# Reading a minibinder interface, edit by edit

The target is a helicase-associated domain-containing protein from Rhizobium leguminosarum, possibly a single domain of it.

Target sequence: MSDVPDFSEDELAAVREFANRRYVRGADKWVPKLVHLQLWDEARGKLNARGQRIEAVVVGSHDGSQAEISAIGRWIWGKQTREQRIALEQELLDLKLGWVCEKGGVDLNARGQMLLHGLHMSTR

Starting binder: SLLESLREQALSNLEFALFLIELYAKKDPEFKEIFKRLKRIRREVERSEDLEFFREAKREAKRVVVEVYRKFQLPPESYIRSLNVFD

Folding the sequences together gives this model.
Amino acid sequence: MSDVPDFSEDELAAVREFANRRYVRGADKWVPKLVHLQLWDEARGKLNARGQRIEAVVVGSHDGSQAEISAIGRWIWGKQTREQRIALEQELLDLKLGWVCEKGGVDLNARGQMLLHGLHMSTR
Amino acid sequence: SLLESLREQALSNLEFALFLIELYAKKDPEFKEIFKRLKRIRREVERSEDLEFFREAKREAKRVVVEVYRKFQLPPESYIRSLNVFD
């Protein structure tokens, strides 16, 4: 085995839905599914250790804020006008998730790429 | 300055490549050697003032990211090819 994490599709989906909503609303409706999948620490009211490992893969950052997750999510899935794209690029710079590249425009730095990787994998 | 911007970009690309190896290819003997090589490159990027070396480090780190993605079939192939847009 090539050391790819052994997470089921159900586990990935449940943690993805919970993580995407934790900083906005609606995350708590996913808790029963997380309990069923044995990913929830009922005593502490949060993901257990396995759930947290899955979250790290899905989100790509241990400290992803709502603003950071929203910006990267819109970068991946949003349909933006040119003006919205420019505004989003500035958000990424302000959040220190990106930088102005040599060719012009904004590329993600390592932290941004880690978040993008996690969110991108969530669509599998 | 251009020097510090390219240094930061090279370090960032290396950091992401090292992150993916740790996450997916930690026990793969070939990637263990690649990991050591990328750490050596990172140390040189931290000391160097050679702009072309920084560009080469960016490209090498990107090639490693693509290798990890393809070997472990992580995202669809179309996403792997799109990573070229981020450099």
């Amino acid at each position: 085995m090539s050391d790819v994490p052994d997470f089921s599709e159900d586990e990935l989906a449940a943690v993805r839905e919970f993580a995407n909503r934790r900083y906005v609303r609606g995350a708590d409706k996913w808790v029963p599914k997380l309990v069923h999948l044995q990913l929830w620490d009922e005593a502490r009211g949060k993901l257990n250790a396995r759930g947290q490992r899955i979250e790290a893969v899905v989100v790509g950052s241990h400290d992803g804020s709502q603003a950071e997750i929203s910006a990267i999510g819109r970068w991946i899935w949003g349909k933006q006008t040119r003006e919205q794209r420019i505004a989003l690029e500035q958000e990424l710079l302000d959040l220190k998730l990106g930088w102005v590249c040599e060719k012009g425009g904004v590329d993600l730095n390592a932290r941004g790429q880690m978040l993008l990787h996690g969110l991108h994998m969530s669509t599998r | 300055s251009l020097l510090e911007s390219l240094r930061e970009q090279a370090l960032s690309n290396l950091e992401f490549a090292l992150f993916l190896i740790e996450l997916y290819a930690k026990k793969d003997p070939e990637f263990k050697e690649i990991f050591k090589r990328l750490k050596r490159i990172r140390r040189e990027v931290e000391r160097s003032e050679d702009l072309e070396f920084f560009r080469e480090a960016k490209r090498e780190a990107k090639r490693v990211v693509v290798e990890v993605y393809r070997k472990f079939q992580l995202p669809p192939e179309s996403y792997i090819r799109s990573l070229n847009v981020f450099d």

All the structures and binding effects described here are computed, not measured.

## Around the target's H117 and its neighbours

The first candidate changes E to T at position 15 and L to I at position 74. The binder's E15, in its first helix, rests against the target's A110 and M114. L74, in a loop, touches the target's M121 and hydrogen-bonds through its backbone to R124. Should this candidate bind better or worse than the parent sequence, the best design so far?

Neither: predicted binding is about the same, so the starting binder remains the parent. The candidate has no reliable modelled placement, leaving it unclear whether the two branched side chains keep the old contacts.

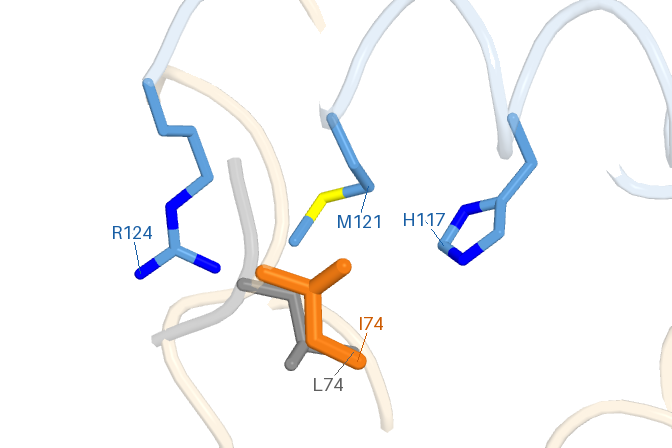
L to I at position 74, overlaid on the earlier pose near H117, M121 and R124, with the old side chain gray, the new one orange and target residues blue. Here and below, any dashes link polar atoms that lie close in one sampled model; some don't hold up in repeat predictions, and the text doesn't count them.

Next come Y to A at position 24 and R to N at position 55. The binder's Y24, in the first helix, both leans on and hydrogen-bonds to the target's H117, while R55, in the third helix, forms a salt bridge with the target's E102. How does predicted affinity change?

It falls, and both edits are dropped. No dependable pose emerges. Losing either the aromatic ring or the positive charge could be responsible.

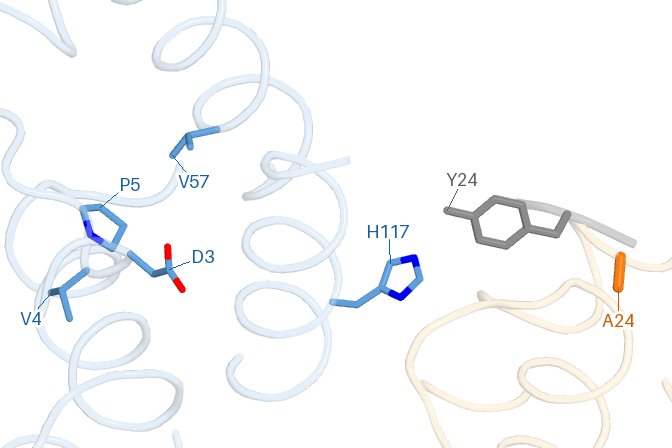
Y to A at position 24, with the target's D3, V4, P5, V57 and H117.

What is the outcome of F to L at position 16 together with Y to K at position 24? The binder's F16 lies in the first helix against the target's Q113, M114 and H117, the last of which Y24 also touches.

A predicted reduction, so the parent stays. The binding geometry is uncertain, and with two rings removed at once, neither edit can take the blame alone.

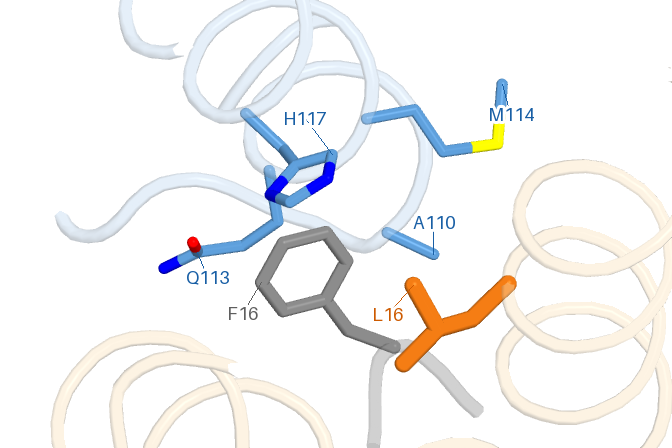
F to L at position 16, with the target's A110, Q113, M114 and H117.

Would F to Y at position 16 alone, on the ring that meets the target's Q113, M114 and H117, outcompete the parent sequence?

No, it is predicted to lose and is set aside. Tyrosine adds only a hydroxyl, which may lack room or a hydrogen-bond partner here, although no trustworthy pose is available to check this.

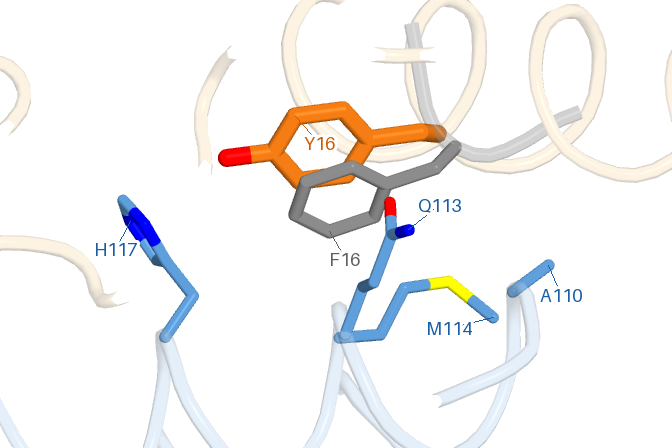
F to Y at position 16, with the target's A110, Q113, M114 and H117.

One helical turn along, the binder's L20 sits against the target's H117. Is binding preserved with L to R at position 20?

No, predicted binding is reduced, and leucine stays. The new contacts are unresolved, but a long, charged side chain plausibly makes a poor substitute for a compact, nonpolar one beside the histidine ring.

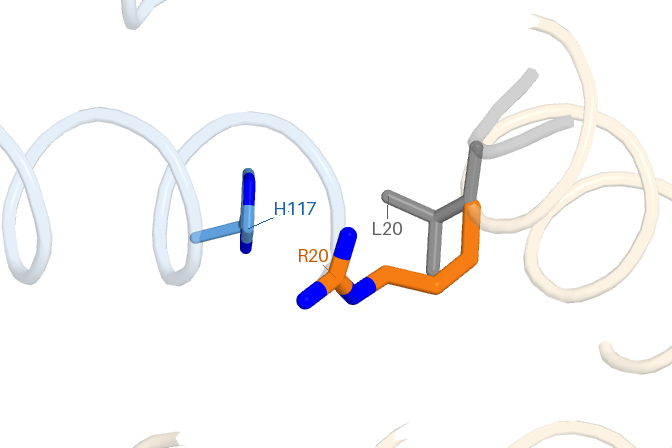
L to R at position 20, with the target's H117.

## The binder's third helix and the end of its first

In the binder's third helix, Y69 hydrogen-bonds to the target's H117, while F72 makes no lasting contact. Is a candidate with Y to I at position 69 and F to V at position 72 likely to bind better or worse?

Worse; predicted binding drops, and neither edit is kept. The candidate cannot be placed with confidence. Isoleucine cannot supply the side-chain hydrogen bond, but removing two large rings could also loosen the binder's own fold.

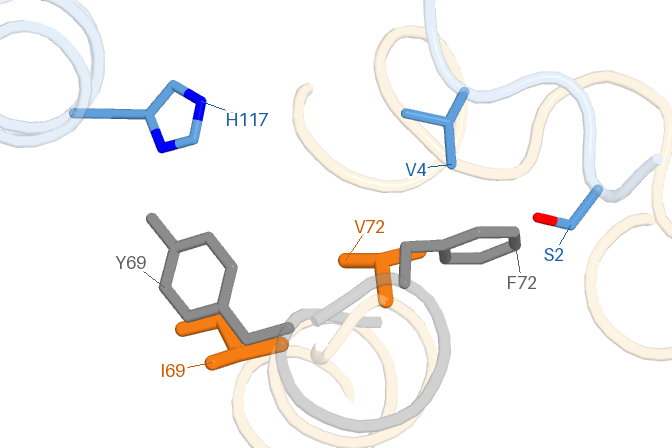
Y to I at position 69 and F to V at position 72, overlaid on the earlier pose near the target's S2, V4 and H117.

The binder's R55 pairs with the target's E102. What happens to predicted affinity with R to I at position 55 alone?

It falls, so arginine stays. Although the pose is uncertain, isoleucine cannot form a salt bridge. This candidate and the earlier one with asparagine here both fit a preference for positive charge opposite the target's E102.

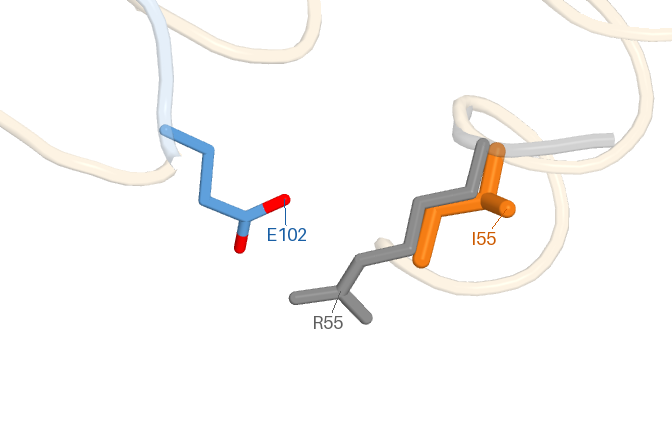
R to I at position 55, overlaid on the earlier pose beside the target's E102.

The binder's D28 sits in the loop after the first helix and has no steady partner on the target. What comes of D to H at position 28?

No meaningful shift in predicted binding, and the parent is unchanged. Histidine finds no partner either. Elsewhere, the binder's E15 loses touch with the target's M114 at no evident cost.

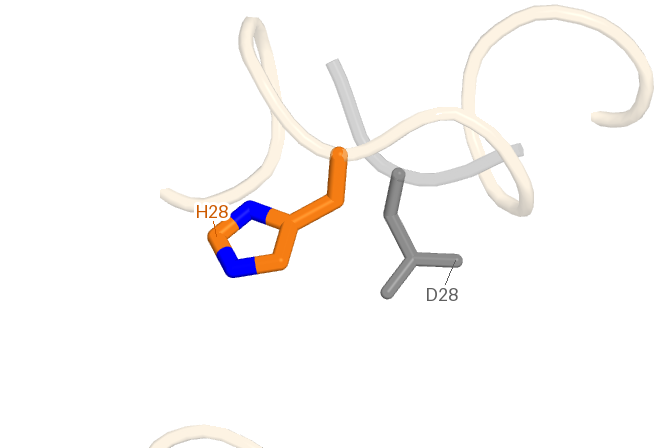
D to H at position 28, with no target residue close enough to draw.

Would Y to V at position 24, replacing only the tyrosine that touches and hydrogen-bonds to the target's H117, outcompete the parent sequence?

No, it is expected to lose, and tyrosine is retained. There is no firm pose, but this edit isolates the position. Valine is short and has no hydroxyl, suggesting that nonpolar character cannot replace tyrosine's reach and hydrogen bonding.

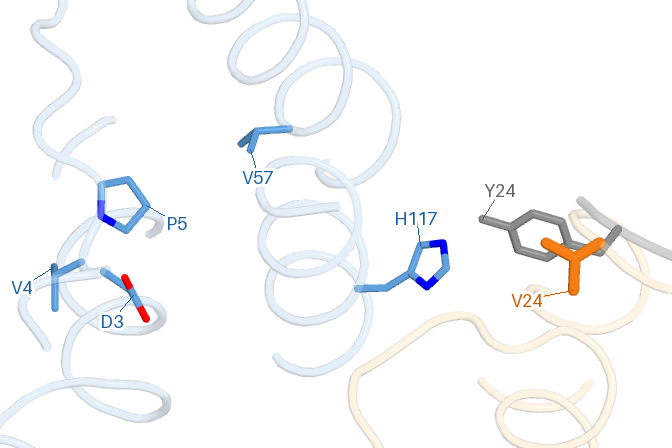
Y to V at position 24, with the target's D3, V4, P5, V57 and H117.

Is binding preserved with K to R at position 27, a binder loop residue with no stable hold on the target?

Yes, it is essentially preserved in the prediction, and the parent stays. Arginine keeps the charge and likewise makes no lasting contact, so the target probably senses little difference.

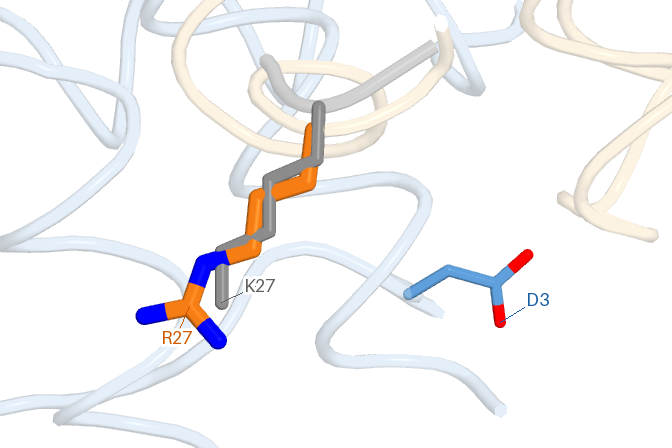
K to R at position 27, with the target's D3.

## The middle of the binder's first helix

The binder's L20 rests on the target's H117. Should L to I at position 20 bind better or worse?

Neither; the prediction is about the same, and the edit is not carried forward. The pose moves, yet I20 still meets the target's H117. Set beside the arginine result, this suggests that nonpolar character matters more here than exact branching.

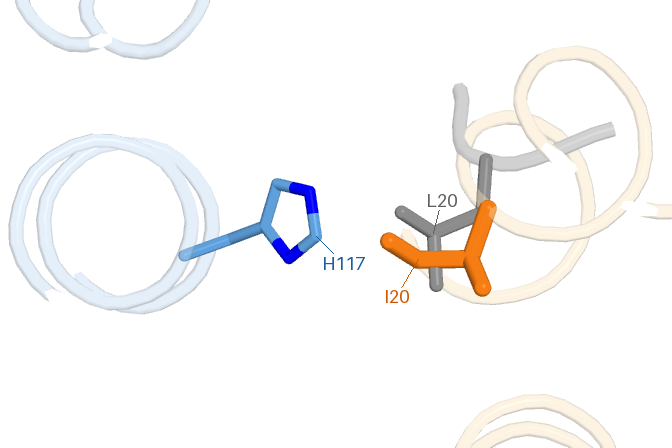
L to I at position 20, with the target's H117.

Next door, the binder's F19 lies against the target's M114. How does F to W at position 19 change predicted affinity?

It rises sharply, and this candidate becomes the parent sequence. W19 keeps the contact with the target's M114 and also reaches G60 and H117. The broader indole ring probably covers surface that phenylalanine leaves open.

Elsewhere, the binder's F16 gains the target's A110, and its P76 gains the target's H120. The hydrogen bond from the binder's Y69 to the target's H117 disappears, so that bond seems dispensable in this design.

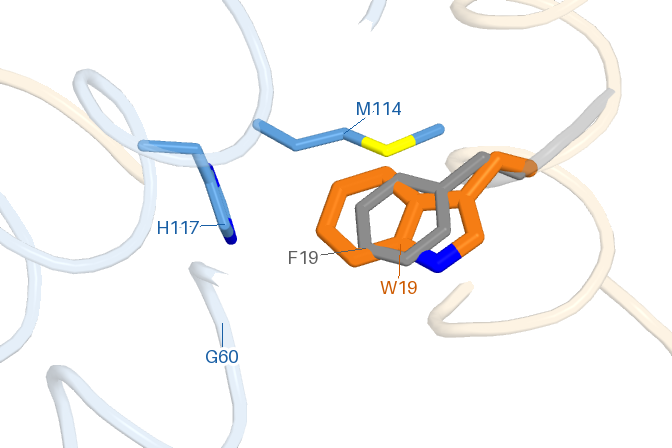
F to W at position 19, with the target's G60, M114 and H117.

## The binder's loops and charge pairs

What is the outcome of K to D at position 27 with P to Y at position 75? Both are in binder loops: K27 has no steady partner, and P75 only grazes the target's H120.

A predicted improvement, and both edits join the parent sequence. D27 still has no lasting contact, whereas Y75 lies against the target's L116 and H120 and hydrogen-bonds to H117. Meanwhile, the binder's P76 and Y79 let go of the target's H120 and L116, respectively. Tyrosine's ring and hydroxyl offer the likelier explanation, but the charge reversal at position 27 may contribute.

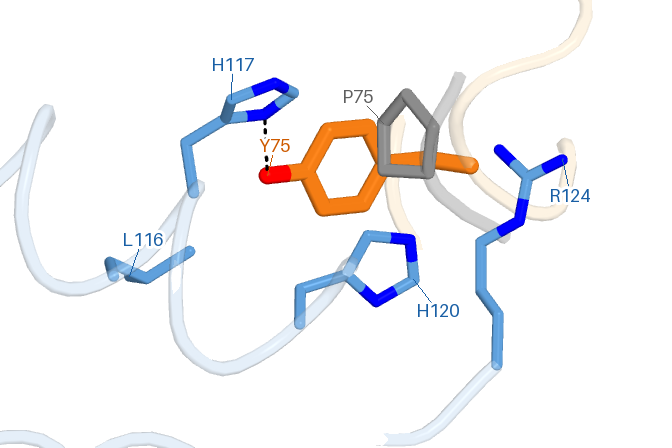
P to Y at position 75, with the target's L116, H117, H120 and R124.

In the current parent, the binder's K62, in the third helix, forms a salt bridge with the target's D107. Would K to R at position 62 outcompete it?

Yes, it is predicted to, and it becomes the new parent. R62 keeps the salt bridge, and the binder's N13 now touches the target's W99. Arginine's flat guanidinium group can offer a carboxylate paired hydrogen bonds, which may steady this side of the interface.

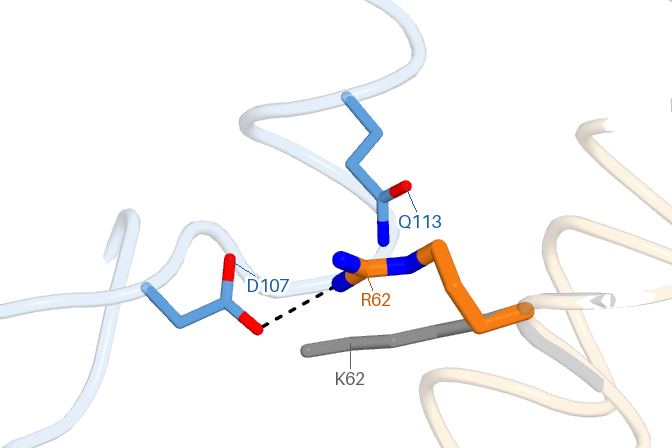
K to R at position 62, with the earlier binder overlaid on the new pose near the target's D107 and Q113.

Is binding preserved with L to K at position 6 and Y to S at position 24? The binder's L6, early in the first helix, rests against the target's E102, and Y24 still holds the target's H117.

No, predicted binding is greatly reduced, and both edits are discarded. K6 forms a salt bridge with the target's E102, but the binder's R55 loses its own, so one pairing merely replaces another. S24 makes no steady contact.

The binder's Y75 gains packing with the target's H117 and M121, while N13 loses the target's W99 and L74 loses a backbone hydrogen bond to the target's H120. The result fits the earlier cost of replacing Y24, though K6 may share the blame.

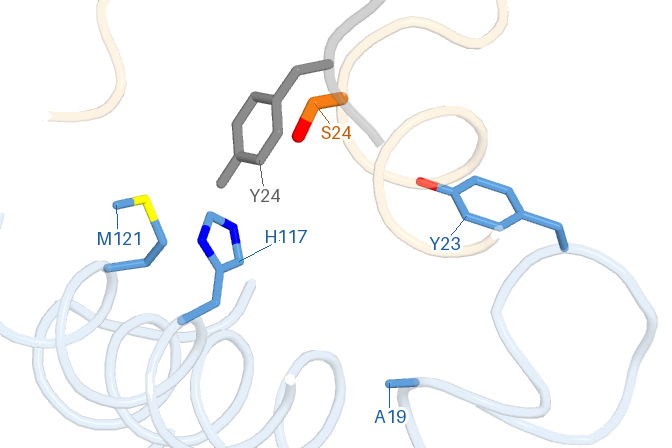
Y to S at position 24, with the target's A19, Y23, H117 and M121.

The binder's R62 pairs with the target's D107, and Y75 engages the target's L116, H117 and H120. Should R to K at position 62 with Y to P at position 75, restoring both original residues, bind better or worse?

Much worse in the prediction, so R62 and Y75 stay. The pose shifts, and K62 has no steady partner. P75 touches the target's H120 and M121 but cannot donate a hydrogen bond to H117. The binder's N13 contact with the target's W99 and its L74 backbone bond to the target's H120 also go. D27 remains, so it evidently cannot sustain the predicted gains without these two residues.

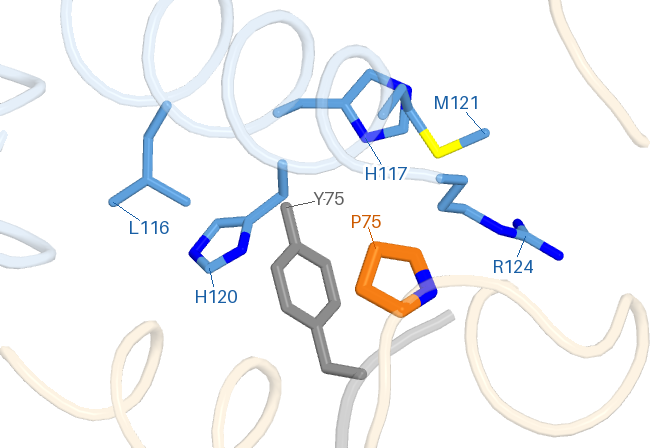
Y to P at position 75, with the target's L116, H117, H120, M121 and R124.

## From the target's M114 to W99

The binder's F16 now covers the target's A110, Q113 and M114. What does F to N at position 16 do to predicted affinity?

It falls steeply, and phenylalanine stays. N16 reaches only the target's Q113, leaving the nonpolar A110 and M114. Together with the tyrosine and leucine candidates, this suggests a site suited to a ring with no polar group, although leucine is never tried alone.

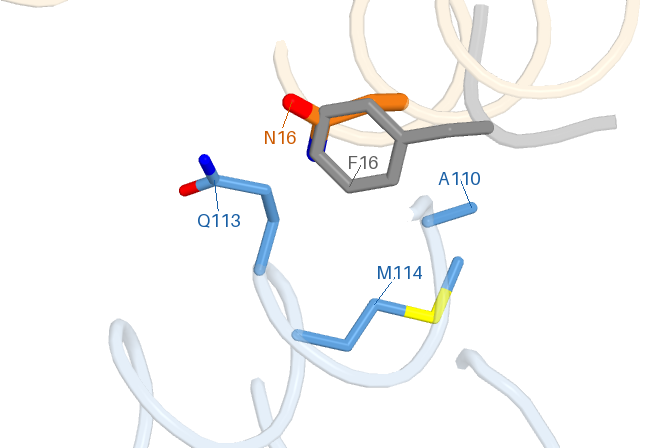
F to N at position 16, with the target's A110, Q113 and M114.

What comes of Q to Y at position 9 with Q to T at position 73? The binder's Q9, in the first helix, lies on the target's W99, while Q73, in a loop, just brushes the target's R124.

A large predicted reduction, and the parent is retained. No convincing pose is found, so contacts cannot explain the loss. Tyrosine might crowd the tryptophan, or threonine might disturb the loop.

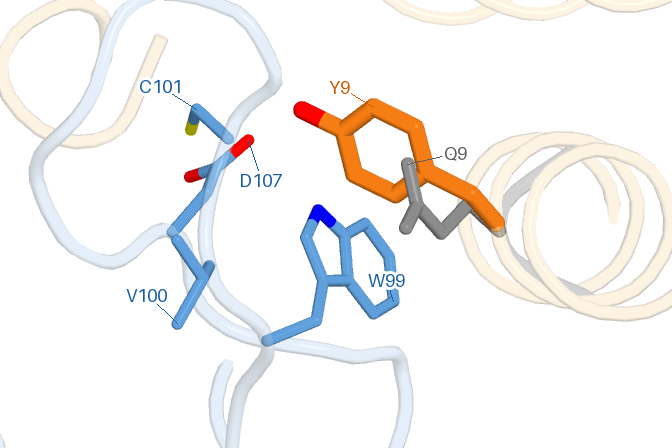
Q to Y at position 9, overlaid on the earlier pose near the target's W99, V100, C101 and D107.

## The whole interface

The best design overall carries F to W at position 19, K to D at position 27, K to R at position 62 and P to Y at position 75. It has a confidently modelled interface and is predicted to bind far better than the starting binder.

Final binder: SLLESLREQALSNLEFALWLIELYAKDDPEFKEIFKRLKRIRREVERSEDLEFFREAKREARRVVVEVYRKFQLYPESYIRSLNVFD

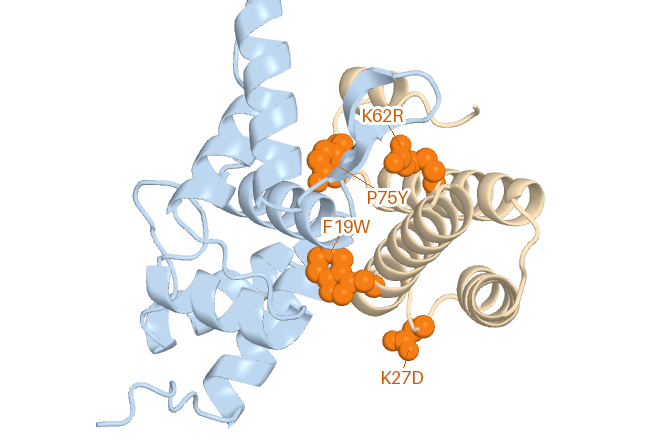
The final complex, with the target pale blue, the binder pale orange and side chains that differ from the start shown as orange spheres.

The predictions favor aromatic coverage of the target helix running from A110 to M121. On the binder, that means phenylalanine at 16 against the target's A110, Q113 and M114, and tryptophan at 19 against the target's M114, H117 and, in the final model, V59. Around the target's H117, they favor leucine or isoleucine at binder position 20, tyrosine at 24 and probably tyrosine at 75, which also covers the target's L116 and H120.

They also favor arginines at binder positions 55 and 62, facing the target's E102 and D107. The binder's Q9, S12 and N13 on the target's W99, and the backbone bonds of its L74, support the modelled interface, though none is tested alone. Binder positions 27 and 28 appear more forgiving. The edits to avoid, on these predictions, are those that add polarity at 16, put a long charged side chain at 20, shrink 24 or remove the positive charge at 55.